# Designing a minibinder against an actinomycete thioesterase

The target is a thioesterase from Actinomycetes: MTTIPAYEQVASLPTVHEHVVGPEHLDENRHMNIAHYFTFGGSAIWARHQRDLAMADTYITERGLTTFTAEQHLRYLGESVEGDRLGVSVVVVDRADKVLHVAALITNHTRRELSCVMEAVTVHVDFGTRRPVPFPDDVAAVLDAAIAGDRPAWELPLSGGLGVRR

The starting binder has 65 residues: MKVVITAYLGTTVTEIFRDPETGAEVEATVVYDENGEVELTIKQLKGTVPVDIDLEAFLKKLRRR

A model of the two together, with the target as the first chain:
């Protein structure tokens, strides 16, 4: 049974991106279209890859390596309305030799609640062959440090249906 | 939650999206479960290149009230 963390717990996570819900985000019911959580979560996960996980855009051109997203899961927990302030935090959850599991937690600071949990499982591949290959040792070390550093003292509200198995 | 939302509960919509240029395919599944939570799963079925999905259009198949 996955317990939804308190606002104070999720709000304590480092913020990767912030958004203010604008009129361009709204659906016909005057709520933010839930498709935008996908974009916000994905952008933050990408930013972590670029900035912290040693897999920036040059990873392809300089090392011939990349990732692809094998599976994603989004759990939509709350609605957002115009003017709401959203924060996106990213936790690197786990990895195996060729696979990475990350989560983006999208917190509504205006409503003081966790609004969406996005998970992604990515596969590390050789860019040319498109086949799965192990993370290089230097990248693996960065990922392991991120996993240890990102983990909060409380239980992450993960789906249980995605992950890394060794 | 309205009565219409109750009729919406337990709804699952699955669709496969294919990129004709790359041949890549993804399967998108959206669920409005019995607890009123919405879940989206996207799974790469073929290829390793992203497939562009109109998620707004897809998610509208799961109406909310």

The site combines a target strand, running roughly from F68 to Y76, with a neighboring patch formed by target N33, I34, A35 and F38. The binder's fourth strand lies alongside that strand, with binder V38, L40, I42 and Q44 making backbone hydrogen bonds to target Y76, L74, Q72 and A70, respectively. A binder loop then passes target F68, and the fifth strand reaches the patch.

All structures and outcomes here come from computation, not from an assay. Mutations are always in the binder, and each design is built on and compared with the best so far, the incumbent.

## 1. What do L40Q and E56R do in the fourth and fifth strands?

Result: Predicted affinity decreases. Binder Q40 keeps leucine's contacts with target L74 and adds a hydrogen bond to target Y76, but R56 loses the hydrogen bond that glutamate made to target N33. The binder also shifts, drawing L59 away from target A35. Either mutation could be responsible.

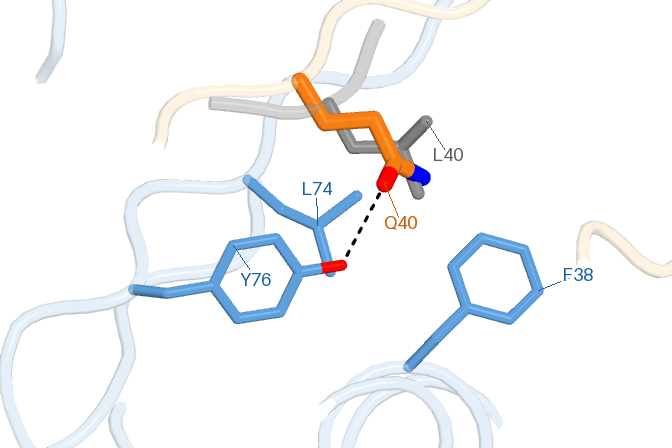
L40Q beside target F38, L74 and Y76, with the old side chain in gray, the new one in orange and target residues in blue. Each close-up shows one of several predicted models, with close polar atoms joined by dashes; the description keeps to bonds found in a majority of the models.

## 2. How do L40A, I42T, Q44Y and E56R fare together?

Result: The calculation strongly disfavors them and cannot place the binder reliably. Binder L40 and I42 previously lay against target L74 and F38, so shrinking both may remove needed nonpolar surface, though the other mutations could contribute.

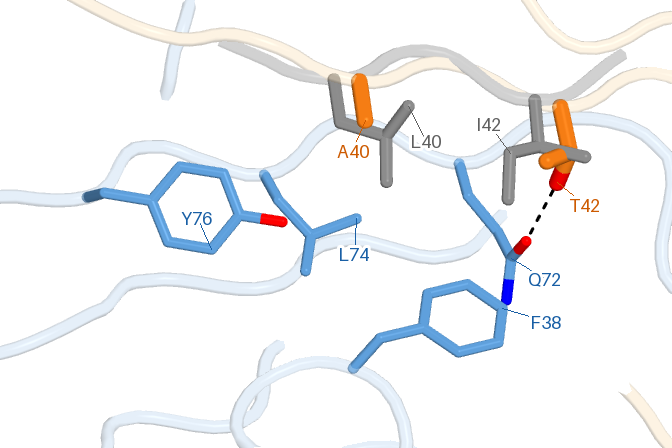
I42T and L40A near target F38, Q72, L74 and Y76.

## 3. What about the adjacent mutations E39D and L40F?

Result: This design is predicted to bind much worse, and its position on the target is uncertain. The shorter aspartate may miss the hydrogen bond that binder E39 made to target H73, and phenylalanine may fit less well beside target L74.

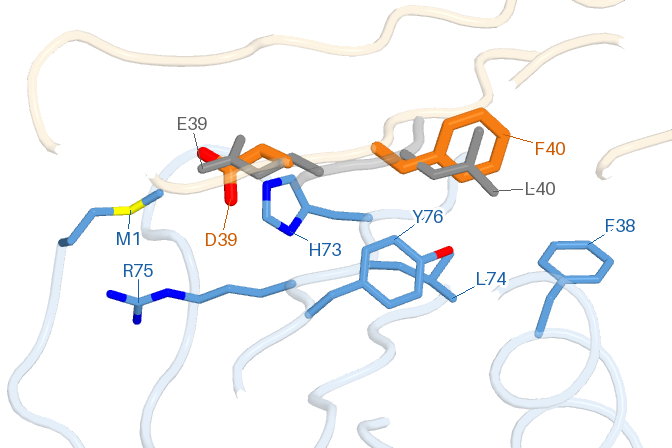
L40F and E39D with target F38, H73, L74, R75 and Y76.

## 4. What happens with G47P and K60P, both in loops?

Result: Predicted affinity increases, and this design becomes the incumbent. Binder P47 only grazes target F68, as glycine did, and P60 gives up lysine's faint contact with target N33.

The larger changes lie elsewhere. Binder P50 replaces Q44 and T48 against target F68, I53 meets target F38, and the backbone of A57 takes over from E56 in hydrogen bonding to target N33. Proline restricts the backbone, so one or both mutations may work by reshaping the chain.

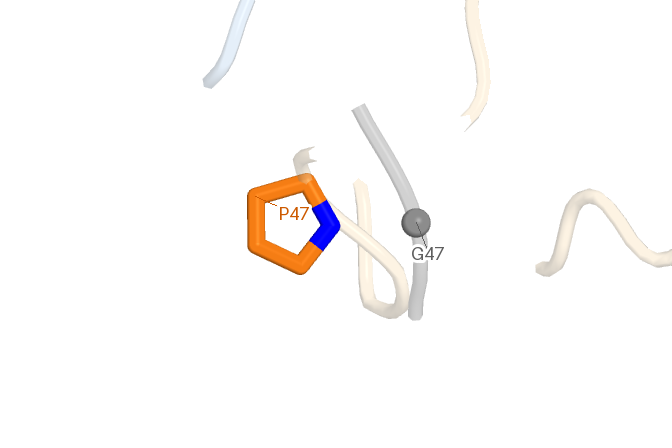
G47P, with the old binder laid onto the new pose and no target residue close enough to draw.

## 5. How does the combination E39H, K43N, Q44E and T48E compare?

Result: It is disfavored by the calculation. Binder H39 preserves the hydrogen bond to target H73, but the shorter N43 hardly reaches target E71, where lysine rested. Binder T41 also leaves that glutamate, and K61 loses a salt bridge to target E79. Removing a positive charge and adding negative ones near target E71 may be unhelpful.

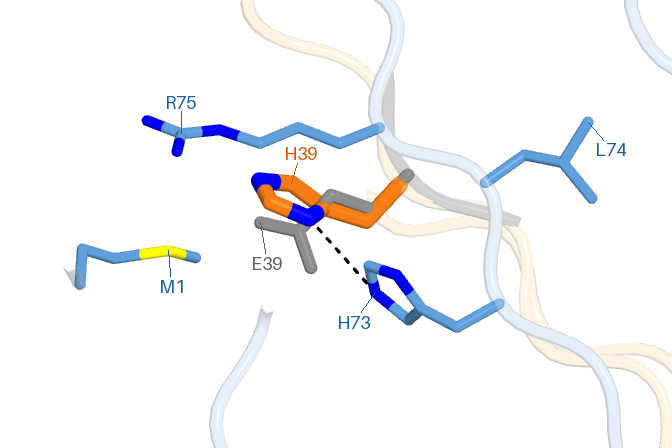
E39H beside target H73, L74 and R75.

## 6. What follows from V4T, V49A, V51L and A57I?

Result: The design is predicted to bind better, and all four mutations are carried forward. Binder L51 reaches target T69, which valine did not, while I57 keeps alanine's contacts with target N33 and I34 using a larger nonpolar side chain. Binder A49 brushes target F68 and R130, and T4 stays off the interface.

Nearby, binder P47 settles against target A70 and V123, and Q44 hydrogen bonds to the backbone of target T69.

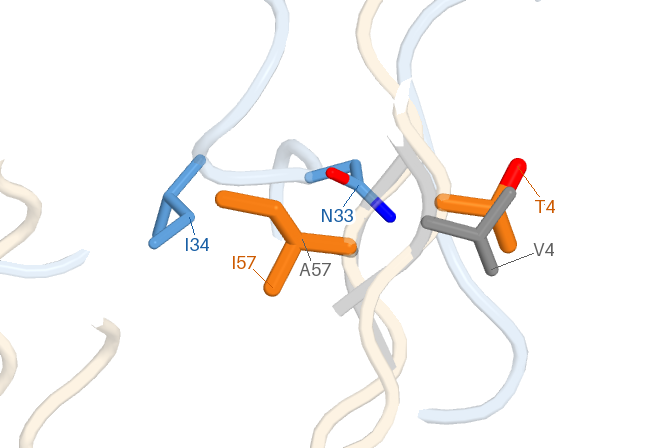
A57I and V4T, with target N33 and I34.

## 7. What if L51V and I57A restore two earlier residues?

Result: Predicted affinity falls. Binder V51 no longer reaches target T69, and the contacts just gained by P47 and Q44 disappear, although A57 still meets target N33 and I34. Since T4 and A49 remain, L51, I57 or both evidently contribute to the previous gain.

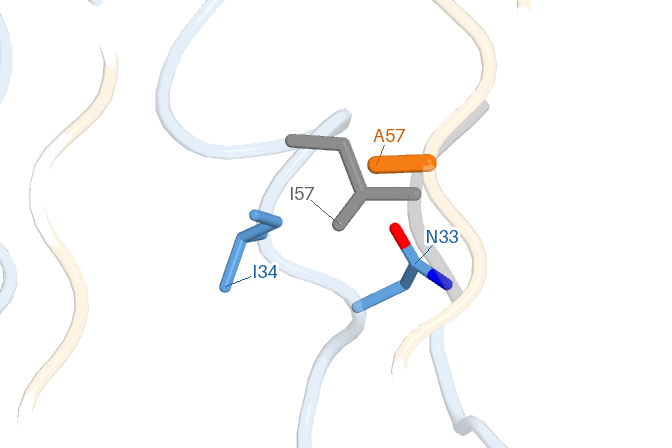
I57A next to target N33 and I34.

## 8. How do L40F and I42F behave in the fourth strand?

Result: The calculation disfavors the pair. Both rings keep the old contacts and add more: binder F40 reaches target I34 and Y76, and binder F42 reaches target Q72 and L74. The contacts do not explain the decrease, though aliphatic side chains may fit this surface more comfortably.

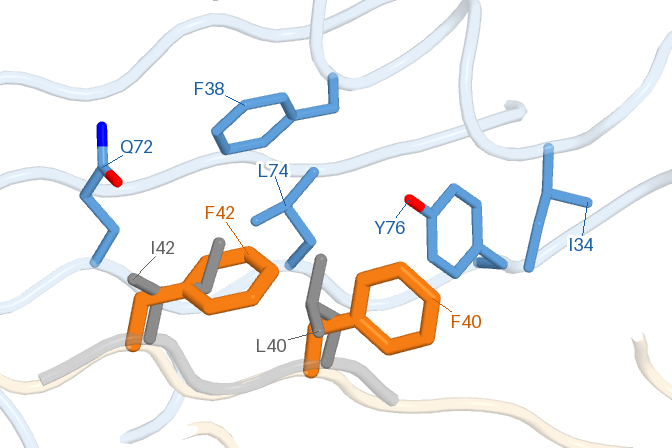
L40F and I42F among target I34, F38, Q72, L74 and Y76.

## 9. What is the effect of L55M and L59F?

Result: Binding is predicted to be weaker. Binder M55 lies against target A35 and F38, and F59 against target I34, just as the leucines did. The unchanged partners offer no explanation.

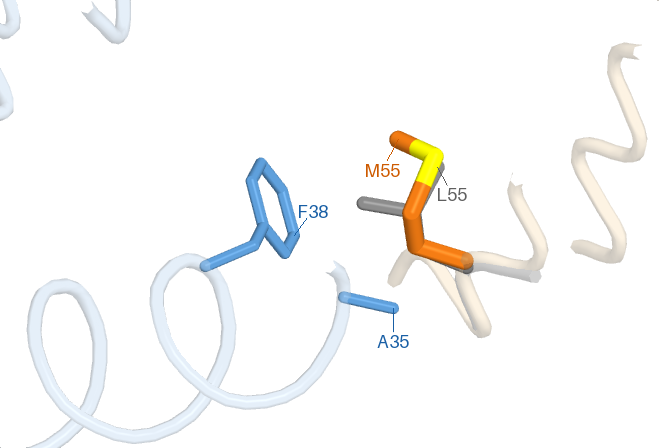
L55M beside target A35 and F38.

## 10. How do the strand neighbors I42L and K43W fare?

Result: Predicted affinity drops sharply, and no dependable binding arrangement emerges. Leucine branches differently from binder I42, which met target F38, and is less inclined to form strands. Tryptophan puts a bulky, uncharged ring where binder K43 met target E71. Either could disturb the pairing.

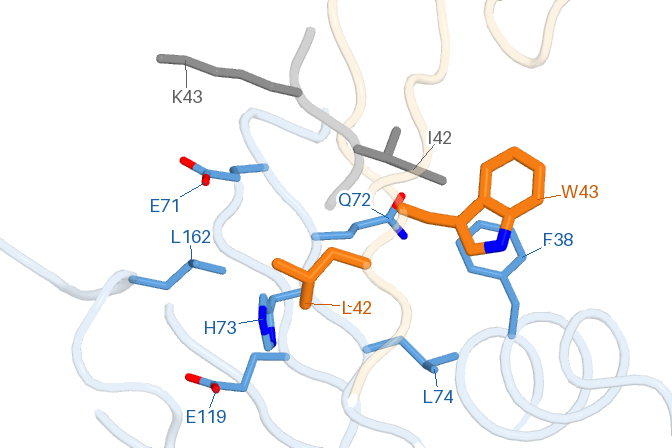
I42L and K43W, laid onto the earlier design's pose, near target F38, E71, Q72, H73 and L74.

## 11. What comes of A49L with I57V?

Result: This design is predicted to bind worse. Binder L49 makes fuller contact with target F68 than alanine did, but P47 moves off target A70 and V123, and T48 loses its backbone hydrogen bond to target R130. Binder V57 still touches target I34 but lacks isoleucine's backbone bond to target N33. These losses may outweigh the added contact.

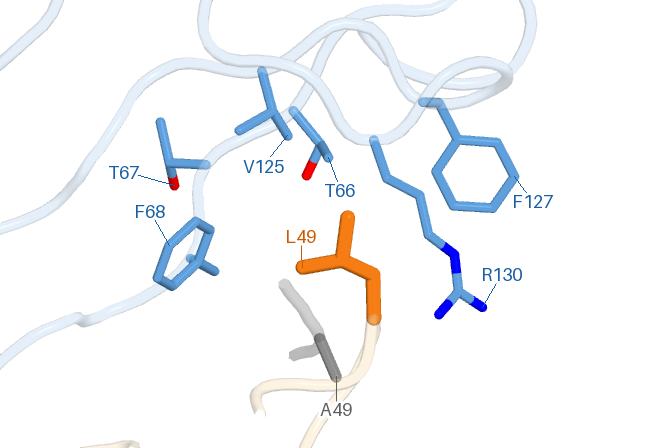
A49L among target T66, T67, F68, V125, F127 and R130.

## 12. And E39Q with A49I?

Result: Predicted affinity is about the same, so the incumbent stays. Binder Q39 keeps glutamate's contacts with target H73 and R75, suggesting that the negative charge is dispensable. Binder I49 reaches target F127 and R130, and P50 meets target T66, while P47 leaves target A70 and V123. The loop seems to trade one set of contacts for a comparable one.

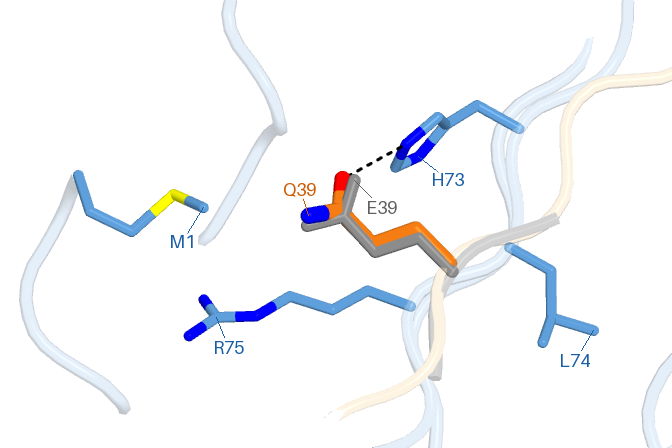
E39Q beside target H73, L74 and R75.

## 13. What do V38A, E39A, L40K and L55F do?

Result: They are heavily disfavored by the calculation, which leaves the binder's placement unresolved. The alanines trim side chains that met target I34, Y76, H73 and R75, lysine brings a charge beside nonpolar target L74, and phenylalanine adds bulk by target A35 and F38. The blame cannot be divided.

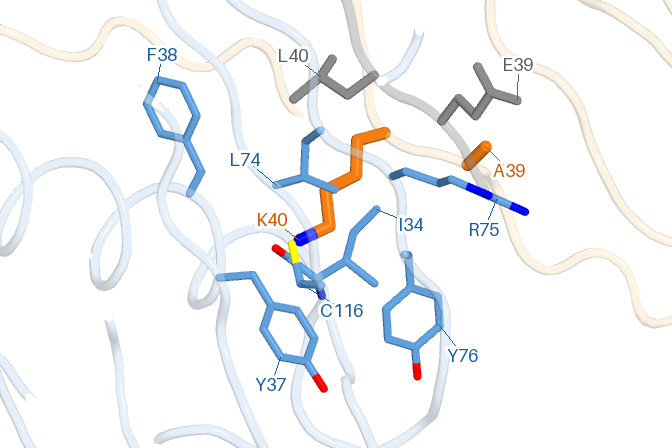
L40K and E39A, laid onto the earlier design's pose, near target I34, F38, L74, R75 and Y76.

## 14. How does the binder respond to T48Y and I57Y?

Result: Predicted affinity decreases greatly. Binder Y48 retains the backbone hydrogen bond to target R130, but Y57 loses isoleucine's contacts with target N33 and I34, and P47 leaves target V123. Tyrosine may be too large for position 57, although it is not tested alone.

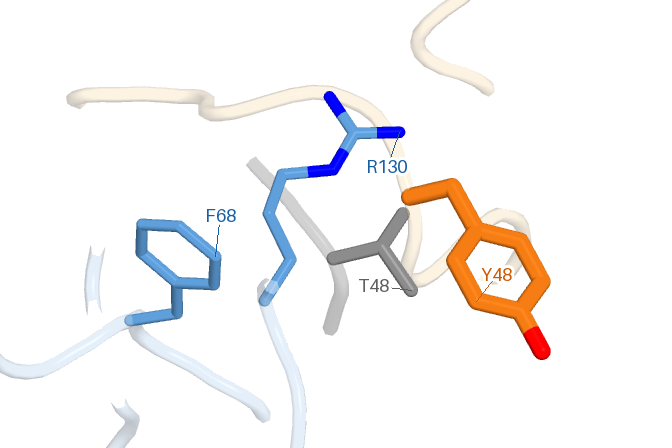
T48Y with target F68 and R130.

## 15. What about V38F, L40F, L55H and I57T?

Result: The design is predicted to bind far worse, with no trustworthy model of the complex. Rings replace the binder's aliphatic contacts with target Y76 and L74, while more polar residues replace those with target A35, F38 and I34. Crowding, lost nonpolar contact or both could be the cause.

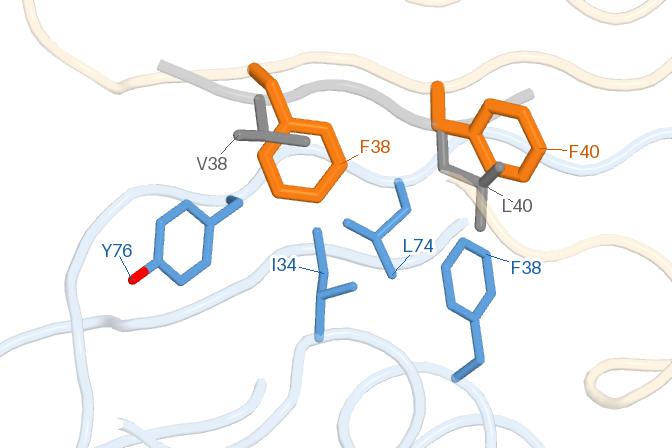
V38F and L40F near target I34, F38, L74 and Y76.

## 16. How do E39S, I53W, L55M and L59I compare?

Result: The calculation disfavors them by a wide margin. Binder S39 loses the hydrogen bond to target H73. Binder W53 leaves target F38, M55 only skims it, and both I59 and I57 come away from target I34. A salt bridge between binder E37 and target R75 apparently cannot offset this retreat from the nonpolar patch.

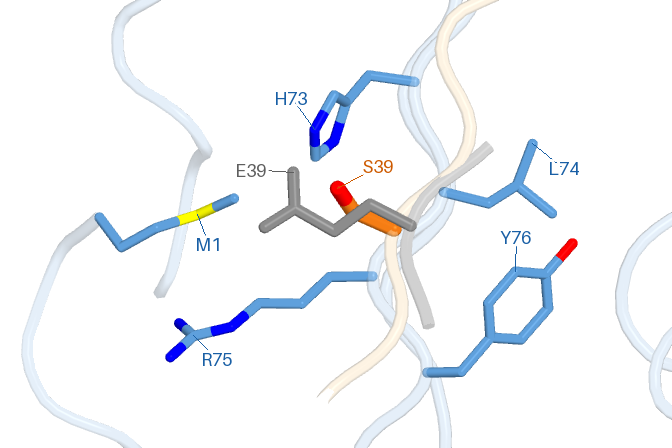
E39S beside target H73, L74, R75 and Y76.

## 17. What happens with Q44I and P47K, where strand gives way to loop?

Result: Predicted affinity declines. Binder I44 stays paired with target A70, but its side chain cannot make glutamine's hydrogen bond to the backbone of target T69. Binder K47 lies against target F68 instead of A70 and V123, and L51 loses target T69. The loop may depend on that hydrogen bond, on proline's rigidity or on both.

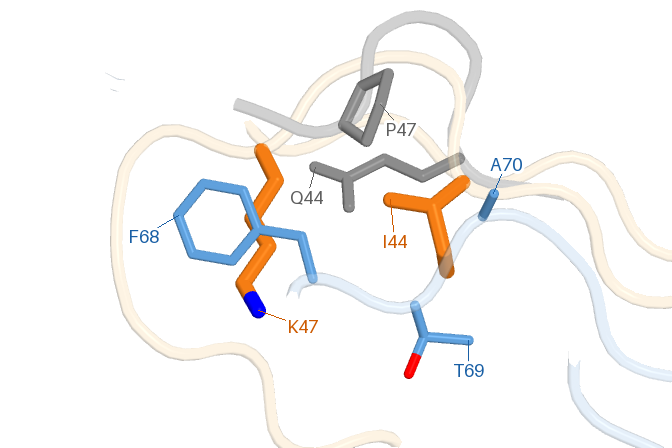
P47K and Q44I, with the old binder laid onto the new pose, near target F68, T69 and A70.

## 18. What is the effect of E39R and T48N?

Result: The pair is favored by the calculation and becomes the incumbent. Binder R39 still lies along target H73 and R75, although it loses the hydrogen bond to the histidine and brings like charges together. Binder N48 keeps the backbone bond to target R130. Binder E37 gains a salt bridge to target R75, which may help, but that bridge also appears in design 16, so the contacts only partly explain the gain.

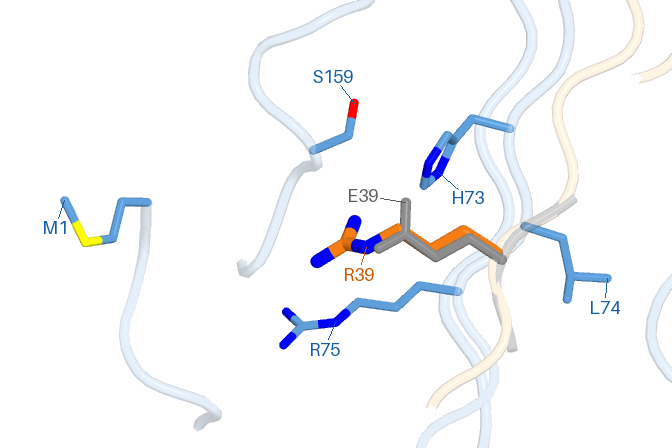
E39R with target H73, L74, R75 and S159.

## What does this target want from a binder?

Design 18 is the best overall, with a confidently modelled interface and much higher predicted affinity than the start. It carries V4T, E39R, G47P, T48N, V49A, V51L, A57I and K60P.

Its sequence is: MKVTITAYLGTTVTEIFRDPETGAEVEATVVYDENGEVRLTIKQLKPNAPLDIDLEIFLPKLRRR

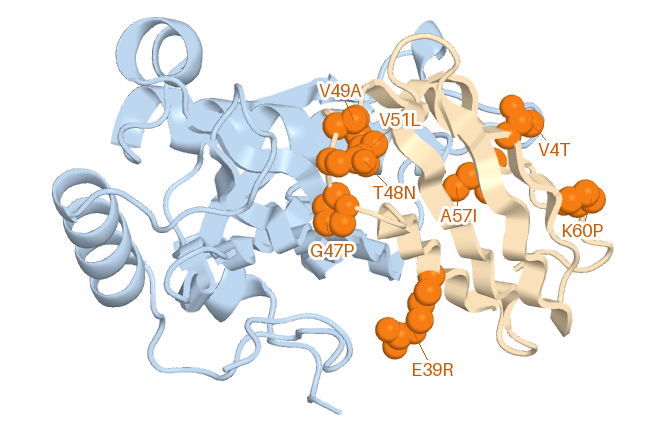
The whole final complex, with the target in pale blue, the binder in pale orange and side chains that differ from the start as orange spheres.

Because mutations always come in groups, preferences at single positions are inferences. The predictions favor a binder strand paired with the target from A70 to Y76, with aliphatic V38, L40 and I42 against target Y76, L74 and F38. Along that strand, they favor an acid at 37 for target R75, lysine at 43 beside target E71, and glutamine at 44 to bond with the backbone of target T69. Position 39 accepts long polar side chains of either charge or none.

In the binder loop, the predictions favor P47 against target A70 and V123, P50 against target F68 and L51 against target T69, with a modest polar residue at 48 near target R130. Beyond it, they favor aliphatic I53, L55 and I57 covering target F38, A35 and I34, followed by proline at 60.

The calculation disfavors designs that put aromatic rings or polar groups at binder positions 38, 40, 42, 53, 55 and 57, or that shrink the side chains there. Extra contacts alone are no guide to higher predicted affinity.